Antibody Fv design against a gammaproteobacterial S24/S26 peptidase domain protein

Target sequence: MLNLFQVSGVSMMPSYKPRQYVLSFASRNIKKDDVIVFKDSKNEKFIKRVSWVNNEKFKVQSDNKNYPSVILGKVLETKDIIGKVIFKF

Starting Fv: VH: EVQLVQSGAEVKKPGASVKVSCKASGYNFLNYFIHWVRQAPGQGLEWMGRIYAEDGETNYAQKFQGRVTMTRDTSISTAYMELSRLRSDDTAVYYCARGIADYWGQGTLVTVSS VL: QSVLTQPPSVSEAPRQRVTISCSGSSSKYDPANVHWYQQLPGKAPKLLIYYVEFRHAGVSDRFSGSKSGTSASLAISGLQSEDEADYYCAAHSFSLGLDVFGGGTKLTVL

Computed backbone of the complex, before any changes:
């Protein structure tokens, strides 16, 4: 399943700019350096780069080291992954 | 509460080196760049370089290449800037700032006098 | 040669509006990556605006940012005496890993 999202923040610059669109493919088979879309407990969506994976757990990083997200450092669960980013425009 | 606390003022002679520390607290030190910026008396802000705290990778302004070394100690959340072969026009207040510079250290006055 | 050019000073009466410009002179810096800082006398700088238009937490909505072409602008409305300060633009080059500050603008409220 493919999903379309619009980037709204600066935490993934320069790779992803505000108002760009990303196309994701539904998959939970992730590896380090994949860019993914996932949700938190409030159903808010995030775009981030995978920094670490172990079984059903993962961590993420922001590409923008000047404005990183607060979700960095949390151990996240693969069940919350919406998909892997495959294209941007 | 995010804080960046810098080491105290220093007086140096020309030809010496200075090492300024910047201790971070209240946030995840590993996730951010630390920038070093100086300001000579009555002058504007001058970017010197930055370090990524997690891996220690640095980028320096060309003006300081060969004289500046930026390091960090992740065990104590502290960044360092060392400037060598000091001359009188290196007299300035030296600041550290994290990331987008939403937080700045209090500044460290370095005076270089012969 | 300055990479980011600001007027050295601007002045305006209380309760009026002032605009401070920041122009790029190098292809190394993307004007969409301009940030604005306020520096009160004897103090460290404070972030006002990041990435042209986003206001930092706690900054009054009297402060706003915009860009046009290769130039960015900081606007301050409803000027107050406590707005007297130096204002700096800065730009970040993701491709070169370099940052630069503009020369600064002294704002006087007359």
């Amino acid at each position: 399943m493919l999903n379309l999202f619009q980037v709204s923040g600066v935490s993934m610059m320069p790779s992803y700019k505000p108002r760009q669109y990303v196309l994701s493919f539904a998959s939970r088979n992730i590896k380090k350096d994949d860019v993914i879309v996932f949700k938190d407990s409030k159903n808010e969506k995030f775009i981030k780069r995978v920094s670490w994976v172990n079984n059903e757990k993962f961590k993420v990083q922001s590409d923008n080291k000047n404005y990183p997200s607060v979700i960095l450092g949390k151990v996240l669960e693969t069940k919350d992954i919406i998909g892997k980013v495959i294209f941007k425009f | 509460e995010v804080q960046l606390v810098q080491s105290g003022a220093e007086v140096k002679k020309p030809g010496a080196s200075v090492k300024v520390s910047c201790k971070a607290s209240g946030y995840n030190f590993l996730n951010y760049f630390i920038h070093w910026v100086r300001q000579a008396p009555g002058q504007g802000l001058e970017w010197m370089g930055r370090i990524y705290a997690e891996d220690g990778e640095t980028n320096y302004a060309q003006k300081f290449q060969g004289r500046v070394t930026m390091t960090r100690d992740t065990s104590i959340s502290t960044a360092y800037m060392e400037l060598s072969r000091l001359r009188s026009d290196d007299t300035a207040v030296y600041y550290c700032a994290r990331g987008i510079a939403d937080y700045w250290g209090q500044g460290t006055l370095v005076t270089v006098s012969s | 040669q300055s990479v980011l050019t600001q007027p050295p000073s601007v002045s305006e009466a209380p309760r009026q509006r002032v605009t401070i410009s920041c122009s790029g002179s190098s292809s190394k810096y993307d004007p969409a990556n301009v940030h604005w800082y306020q520096q009160l006398p004897g103090k460290a700088p404070k972030l006002l605006i990041y990435y042209v238009e986003f206001r930092h937490a706690g900054v009054s909505d009297r402060f706003s940012g915009s860009k046009s072409g290769t130039s960015a602008s900081l606007a301050i409305s409803g000027l107050q005496s406590e707005d007297e300060a130096d204002y700096y633009c800065a730009a970040h080059s993701f491709s070169l890993g370099l940052d630069v500050f503009g020369g600064g603008t002294k704002l006087t409220v007359l």

The target is a Peptidase S24/S26A/S26B/S26C domain-containing protein from unclassified Gammaproteobacteria, possibly just one domain of it. The starting heavy chain lies along the target loop from Lys65 to Pro68 and reaches Leu72. The light chain covers target Val10, Met13, Pro14, Asn64 and Tyr67.

All structures and binding outcomes here are computed, and none has been measured. Numbering runs sequentially along each chain. Each candidate is made from, and compared with, the best design so far, called the parent.

1. Relative to the parent, heavy I100D weakens the predicted association. Ile100, in CDR-H3, packs against target Asn66 and Tyr67 and makes a backbone hydrogen bond with Asn66. The candidate cannot be placed reliably, perhaps because a charge replaces a nonpolar contact in these surroundings.

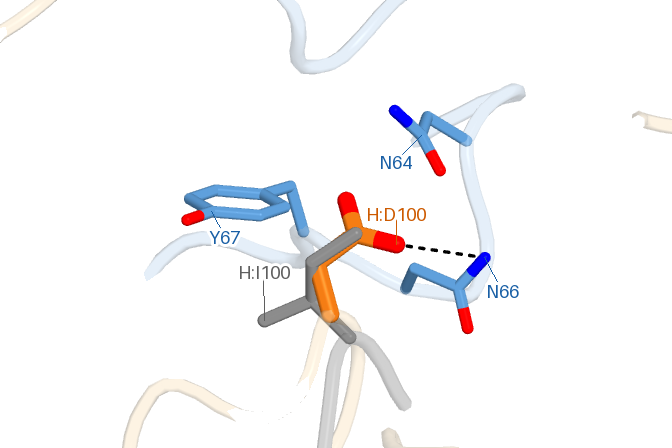
Heavy I100D near target Asn64, Asn66 and Tyr67, with the old side chain gray, the new one orange and the target blue. In every panel, a dashed line is a polar contact in that particular model; some don't hold up in repeat predictions, and the text doesn't count them.

2. The candidate with heavy I100T and light F54V loses on predicted affinity. Both swaps shrink side chains that touch the target, Ile100 at Asn66 and Tyr67, and Phe54 at Val10. Lost packing is plausible, but the modelled complex is too uncertain to confirm it.

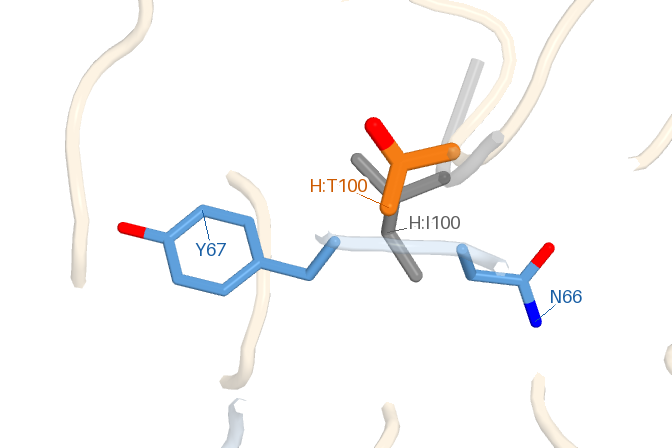
Heavy I100T beside target Asn66 and Tyr67.

3. Once heavy H35S and light F94W are introduced, the Fv is expected to bind more weakly. His35 hydrogen-bonds to target Asn66, while Phe94 in CDR-L3 rests on Met13, Pro14 and Asn64. Serine may be too short or tryptophan too large; no dependable pose emerges to tell.

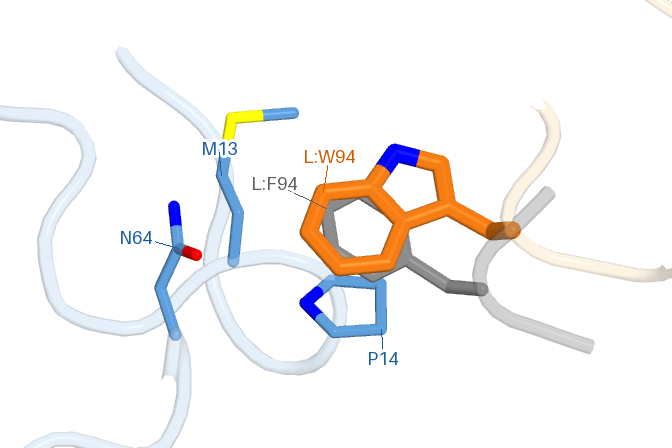
Light F94W with target Met13, Pro14 and Asn64.

4. Heavy Y52L with heavy G99I weakens the modelled association. Tyr52 in CDR-H2 lies against target Lys65, and Gly99 only grazes Lys65 and Asn66. The new arrangement is unresolved, though losing the ring or crowding the target loop with isoleucine could each be costly.

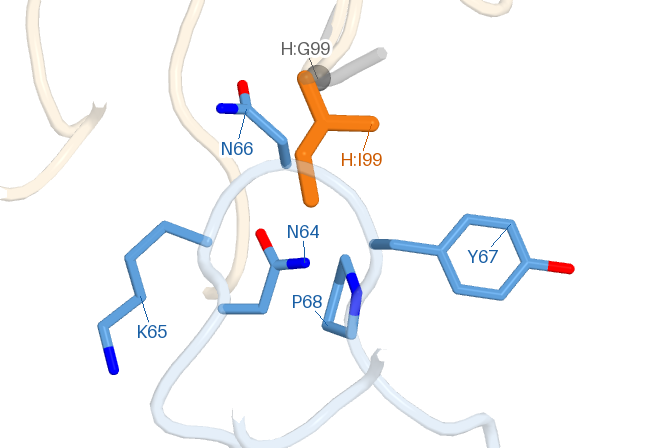
Heavy G99I, laid onto the parent's pose, beside target Asn64 through Pro68.

5. Against the parent, light D30L, N33G and Y50N together lose on computed affinity. Asp30 and Asn33 merely brush target Lys17 and Met13. Framework Tyr50 does more, packing on Val10 and Tyr67 and hydrogen-bonding to the latter. Its loss is the natural suspect, but the swaps come together and yield no trustworthy pose.

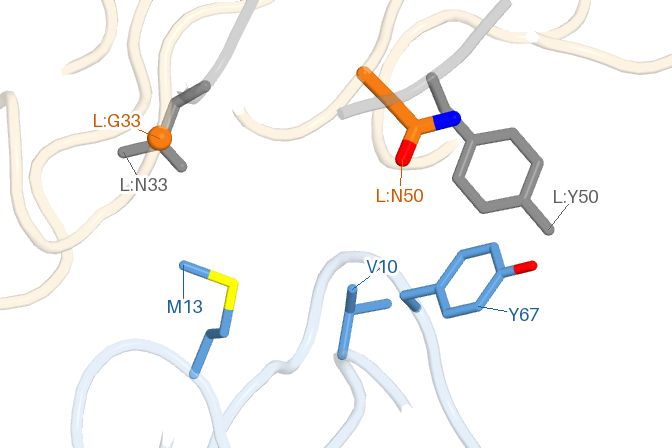
Light Y50N and N33G with target Val10, Met13 and Tyr67.

6. With heavy I100Y, the Fv becomes a weaker binder in the prediction. No convincing complex is found, so a large ring may not fit where isoleucine meets target Asn66 and Tyr67.

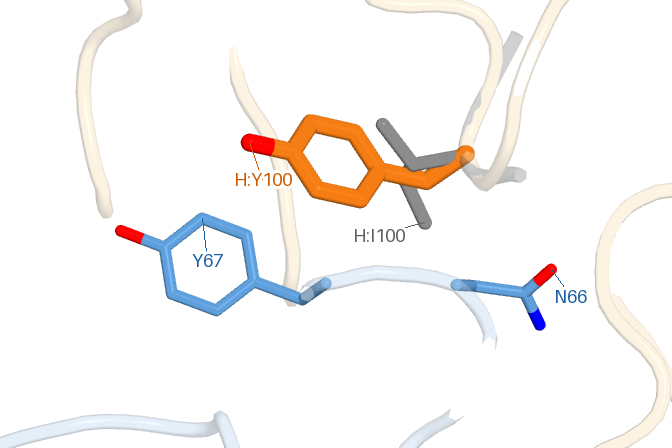
Heavy I100Y next to target Asn66 and Tyr67.

7. Heavy Y32L, heavy F33Y and light N33D strengthen the predicted association. In CDR-H1, Tyr32 touches only target Pro68, whereas Leu32 spans Asn66, Tyr67 and Pro68. Heavy Tyr33 keeps the phenylalanine's packing on Lys65 and Asn66 and its backbone hydrogen bond with Lys65. Light Asp33 still just skims Met13, and heavy Asn31 leaves Pro68. Branched leucine may follow the loop better than a flat ring, although no swap is isolated. This candidate becomes the parent.

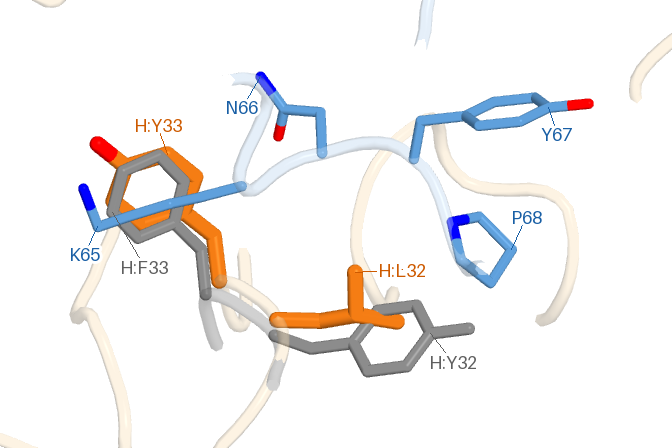
Heavy Y32L and F33Y along target Lys65, Asn66, Tyr67 and Pro68.

8. The heavy Y52D candidate loses on predicted affinity. Asp52 still touches target Lys65 and forms a salt bridge with it, as heavy Glu54 now does too. Meanwhile, heavy Ile100 loses its packing on Tyr67, and light Tyr50 its hydrogen bond to that residue. Exposed charge pairs may be worth less than a ring lying along the lysine's hydrocarbon stem.

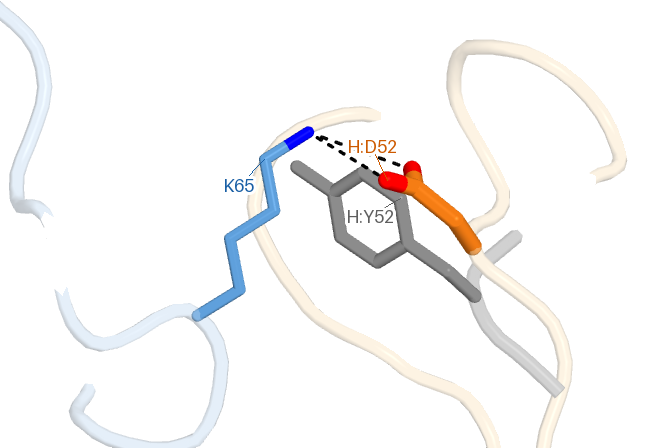
Heavy Y52D facing target Lys65.

9. Once heavy I100L and light F54D are introduced, predicted binding is about the same, and the parent stays. Leu100 reproduces the isoleucine's contacts. Asp54 gives up the phenylalanine's hold on target Val10 and Pro18, light Tyr50 loses Val10 and its hydrogen bond to Tyr67, and light Glu53 loses a salt bridge with Arg19. Either these contacts matter little or leucine offsets their loss.

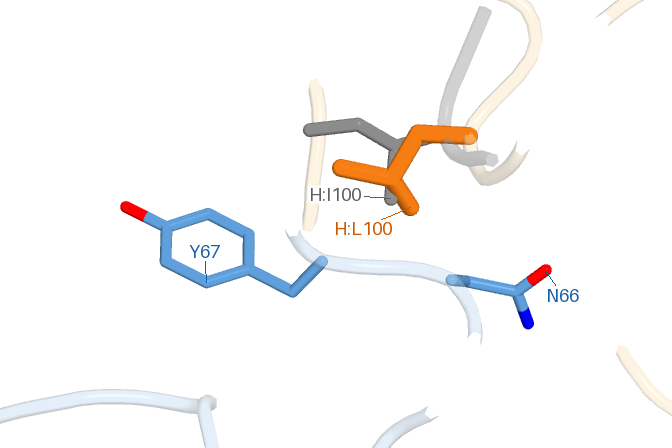
Heavy I100L against target Asn66 and Tyr67.

10. Heavy I100D with heavy A101G strengthens the computed association, giving a new parent. Asp100 keeps the packing and backbone hydrogen bond with target Asn66 but leaves Tyr67, and light Tyr50 loses its hydrogen bond to Tyr67. Neither Ala101 nor Gly101 makes steady contact, so the contacts do not explain the gain. Glycine might let CDR-H3 accommodate the aspartate that fares poorly in candidate 1, but the swaps from candidate 7 are also present now.

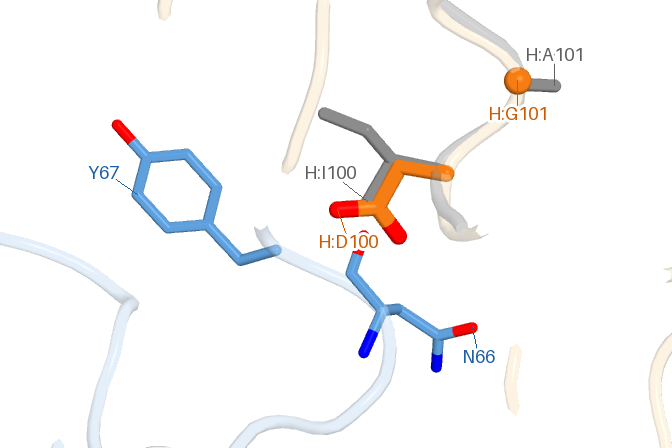
Heavy I100D and A101G near target Asn66 and Tyr67.

11. Against this parent, heavy Y52D again loses on predicted affinity. Asp52 and heavy Glu54 both pair with target Lys65, this time with no contacts lost elsewhere. That points more directly to the value of the tyrosine side chain itself.

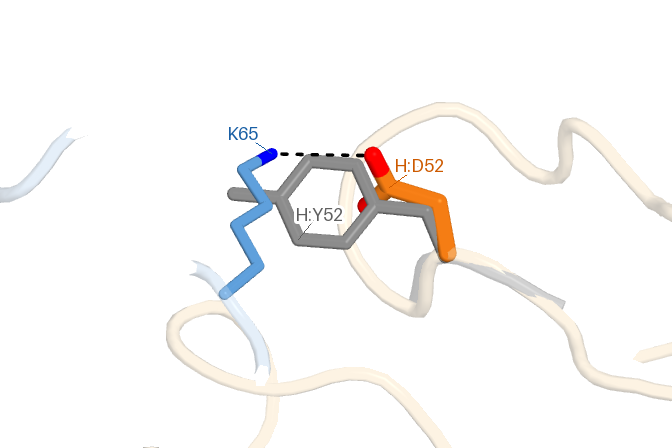
Heavy Y52D beside target Lys65.

12. With heavy L32F and heavy Y52V, the Fv is expected to be a far weaker binder. A rigid ring replaces the leucine along target Asn66 to Pro68, and a short valine replaces the ring on Lys65. Either could upset the fit, and the candidate has no reliable pose.

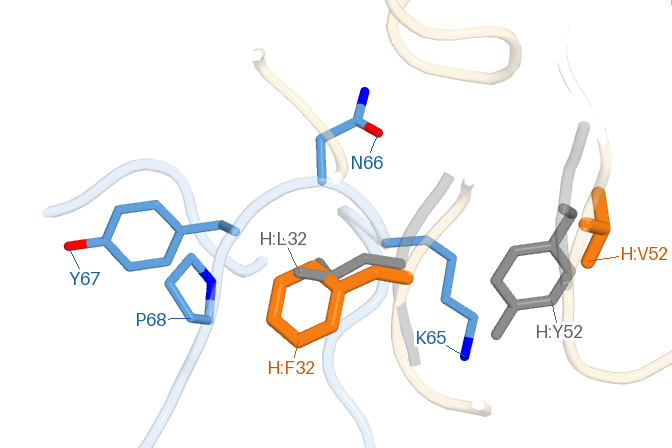
Heavy L32F and Y52V with target Lys65 through Pro68.

13. Relative to the parent, light F54Y leaves the predicted association essentially unchanged and is not kept. Either ring in CDR-L2 packs on target Val10 and Pro18, and the added hydroxyl appears to contribute little.

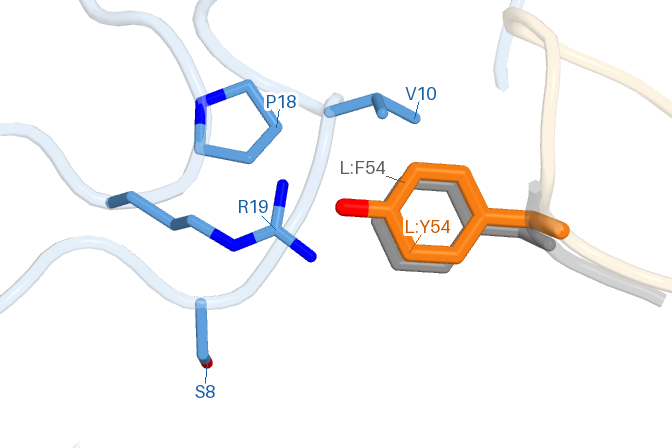
Light F54Y among target Ser8, Val10, Pro18 and Arg19.

14. The heavy Y52N candidate loses on modelled affinity. Asn52 hardly reaches target Lys65, and heavy Arg98 loses contact with Pro68, although heavy Glu54 gains a salt bridge to Lys65. Since a neutral replacement also falls short, missing ring contact seems a better explanation than charge.

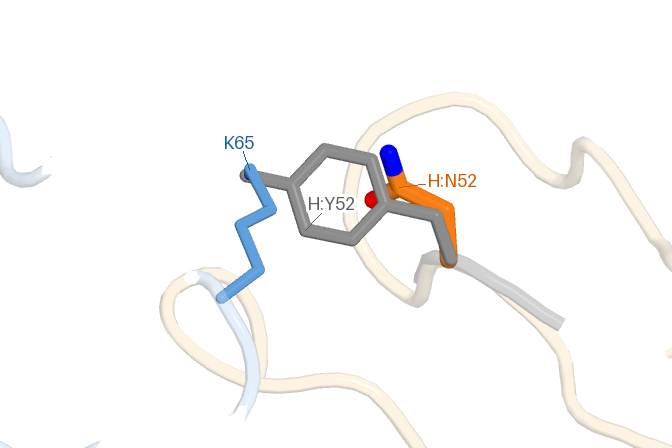
Heavy Y52N near target Lys65.

15. Once heavy Y33G and light E53G are introduced, the Fv becomes a far weaker binder in the prediction, with no credible pose. Glycine removes the ring on target Lys65 and Asn66 and may loosen the backbone that bonds to Lys65. The other swap removes the salt bridge to Arg19. Candidate 9 loses that bridge and still ties, which suggests, without proving, that Tyr33 matters more.

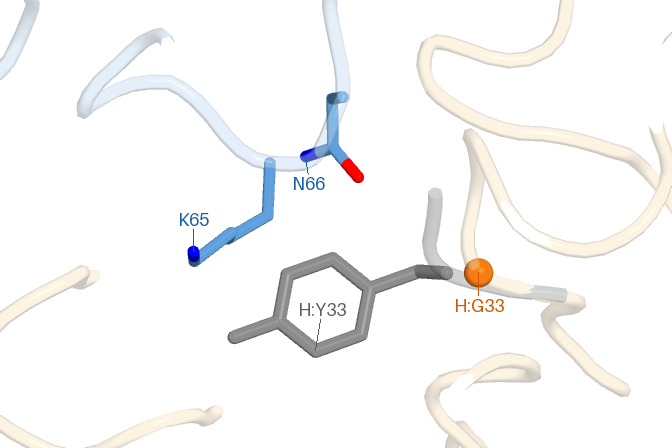
Heavy Y33G at target Lys65 and Asn66.

16. Heavy N31Y strengthens the predicted association and is kept. Asn31 in CDR-H1 touches target Leu72, while Tyr31 covers both Leu72 and Gly73. The ring probably buries more surface, helped by glycine leaving the target backbone accessible.

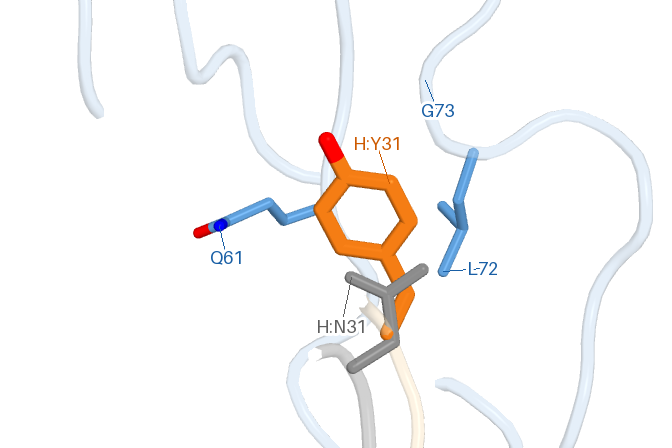
Heavy N31Y with target Gln61, Leu72 and Gly73.

Candidate 16 is the best design overall, carrying heavy N31Y, Y32L, F33Y, I100D and A101G, plus light N33D. It is predicted to bind far better than the starting Fv, with moderate confidence in the modelled interface.

Final Fv: VH: EVQLVQSGAEVKKPGASVKVSCKASGYNFLYLYIHWVRQAPGQGLEWMGRIYAEDGETNYAQKFQGRVTMTRDTSISTAYMELSRLRSDDTAVYYCARGDGDYWGQGTLVTVSS VL: QSVLTQPPSVSEAPRQRVTISCSGSSSKYDPADVHWYQQLPGKAPKLLIYYVEFRHAGVSDRFSGSKSGTSASLAISGLQSEDEADYYCAAHSFSLGLDVFGGGTKLTVL

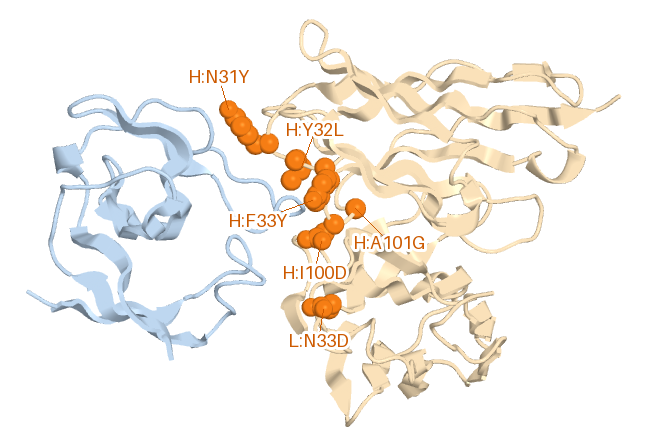
The final complex, with the target pale blue, the Fv pale orange and side chains that differ from the start as orange spheres.

For this target, the predictions favor close heavy-chain packing along the loop from Lys65 to Pro68, extended to Leu72 and Gly73 by a tyrosine at heavy 31. The best design has leucine at heavy 32 and aromatic rings at heavy 33 and 52 against Lys65. Heavy His35 hydrogen-bonds to Asn66, and the backbones of heavy 33 and 100 bond to Lys65 and Asn66. Heavy 100 depends on context: aspartate is favored alongside Gly101 and the swaps from candidate 7, but not alone.

On the light chain, the favored design keeps Tyr50 on target Tyr67, Tyr51 on Val10, Met13 and Asn64, and Phe94 on Met13, Pro14 and Asn64, though none is tested singly. Light 54 appears tolerant. The predictions argue against trading heavy Tyr52 for a smaller residue, even to gain a salt bridge, and against tyrosine at heavy 100 in the starting loop. Stripping the ring from heavy 33 also looks risky.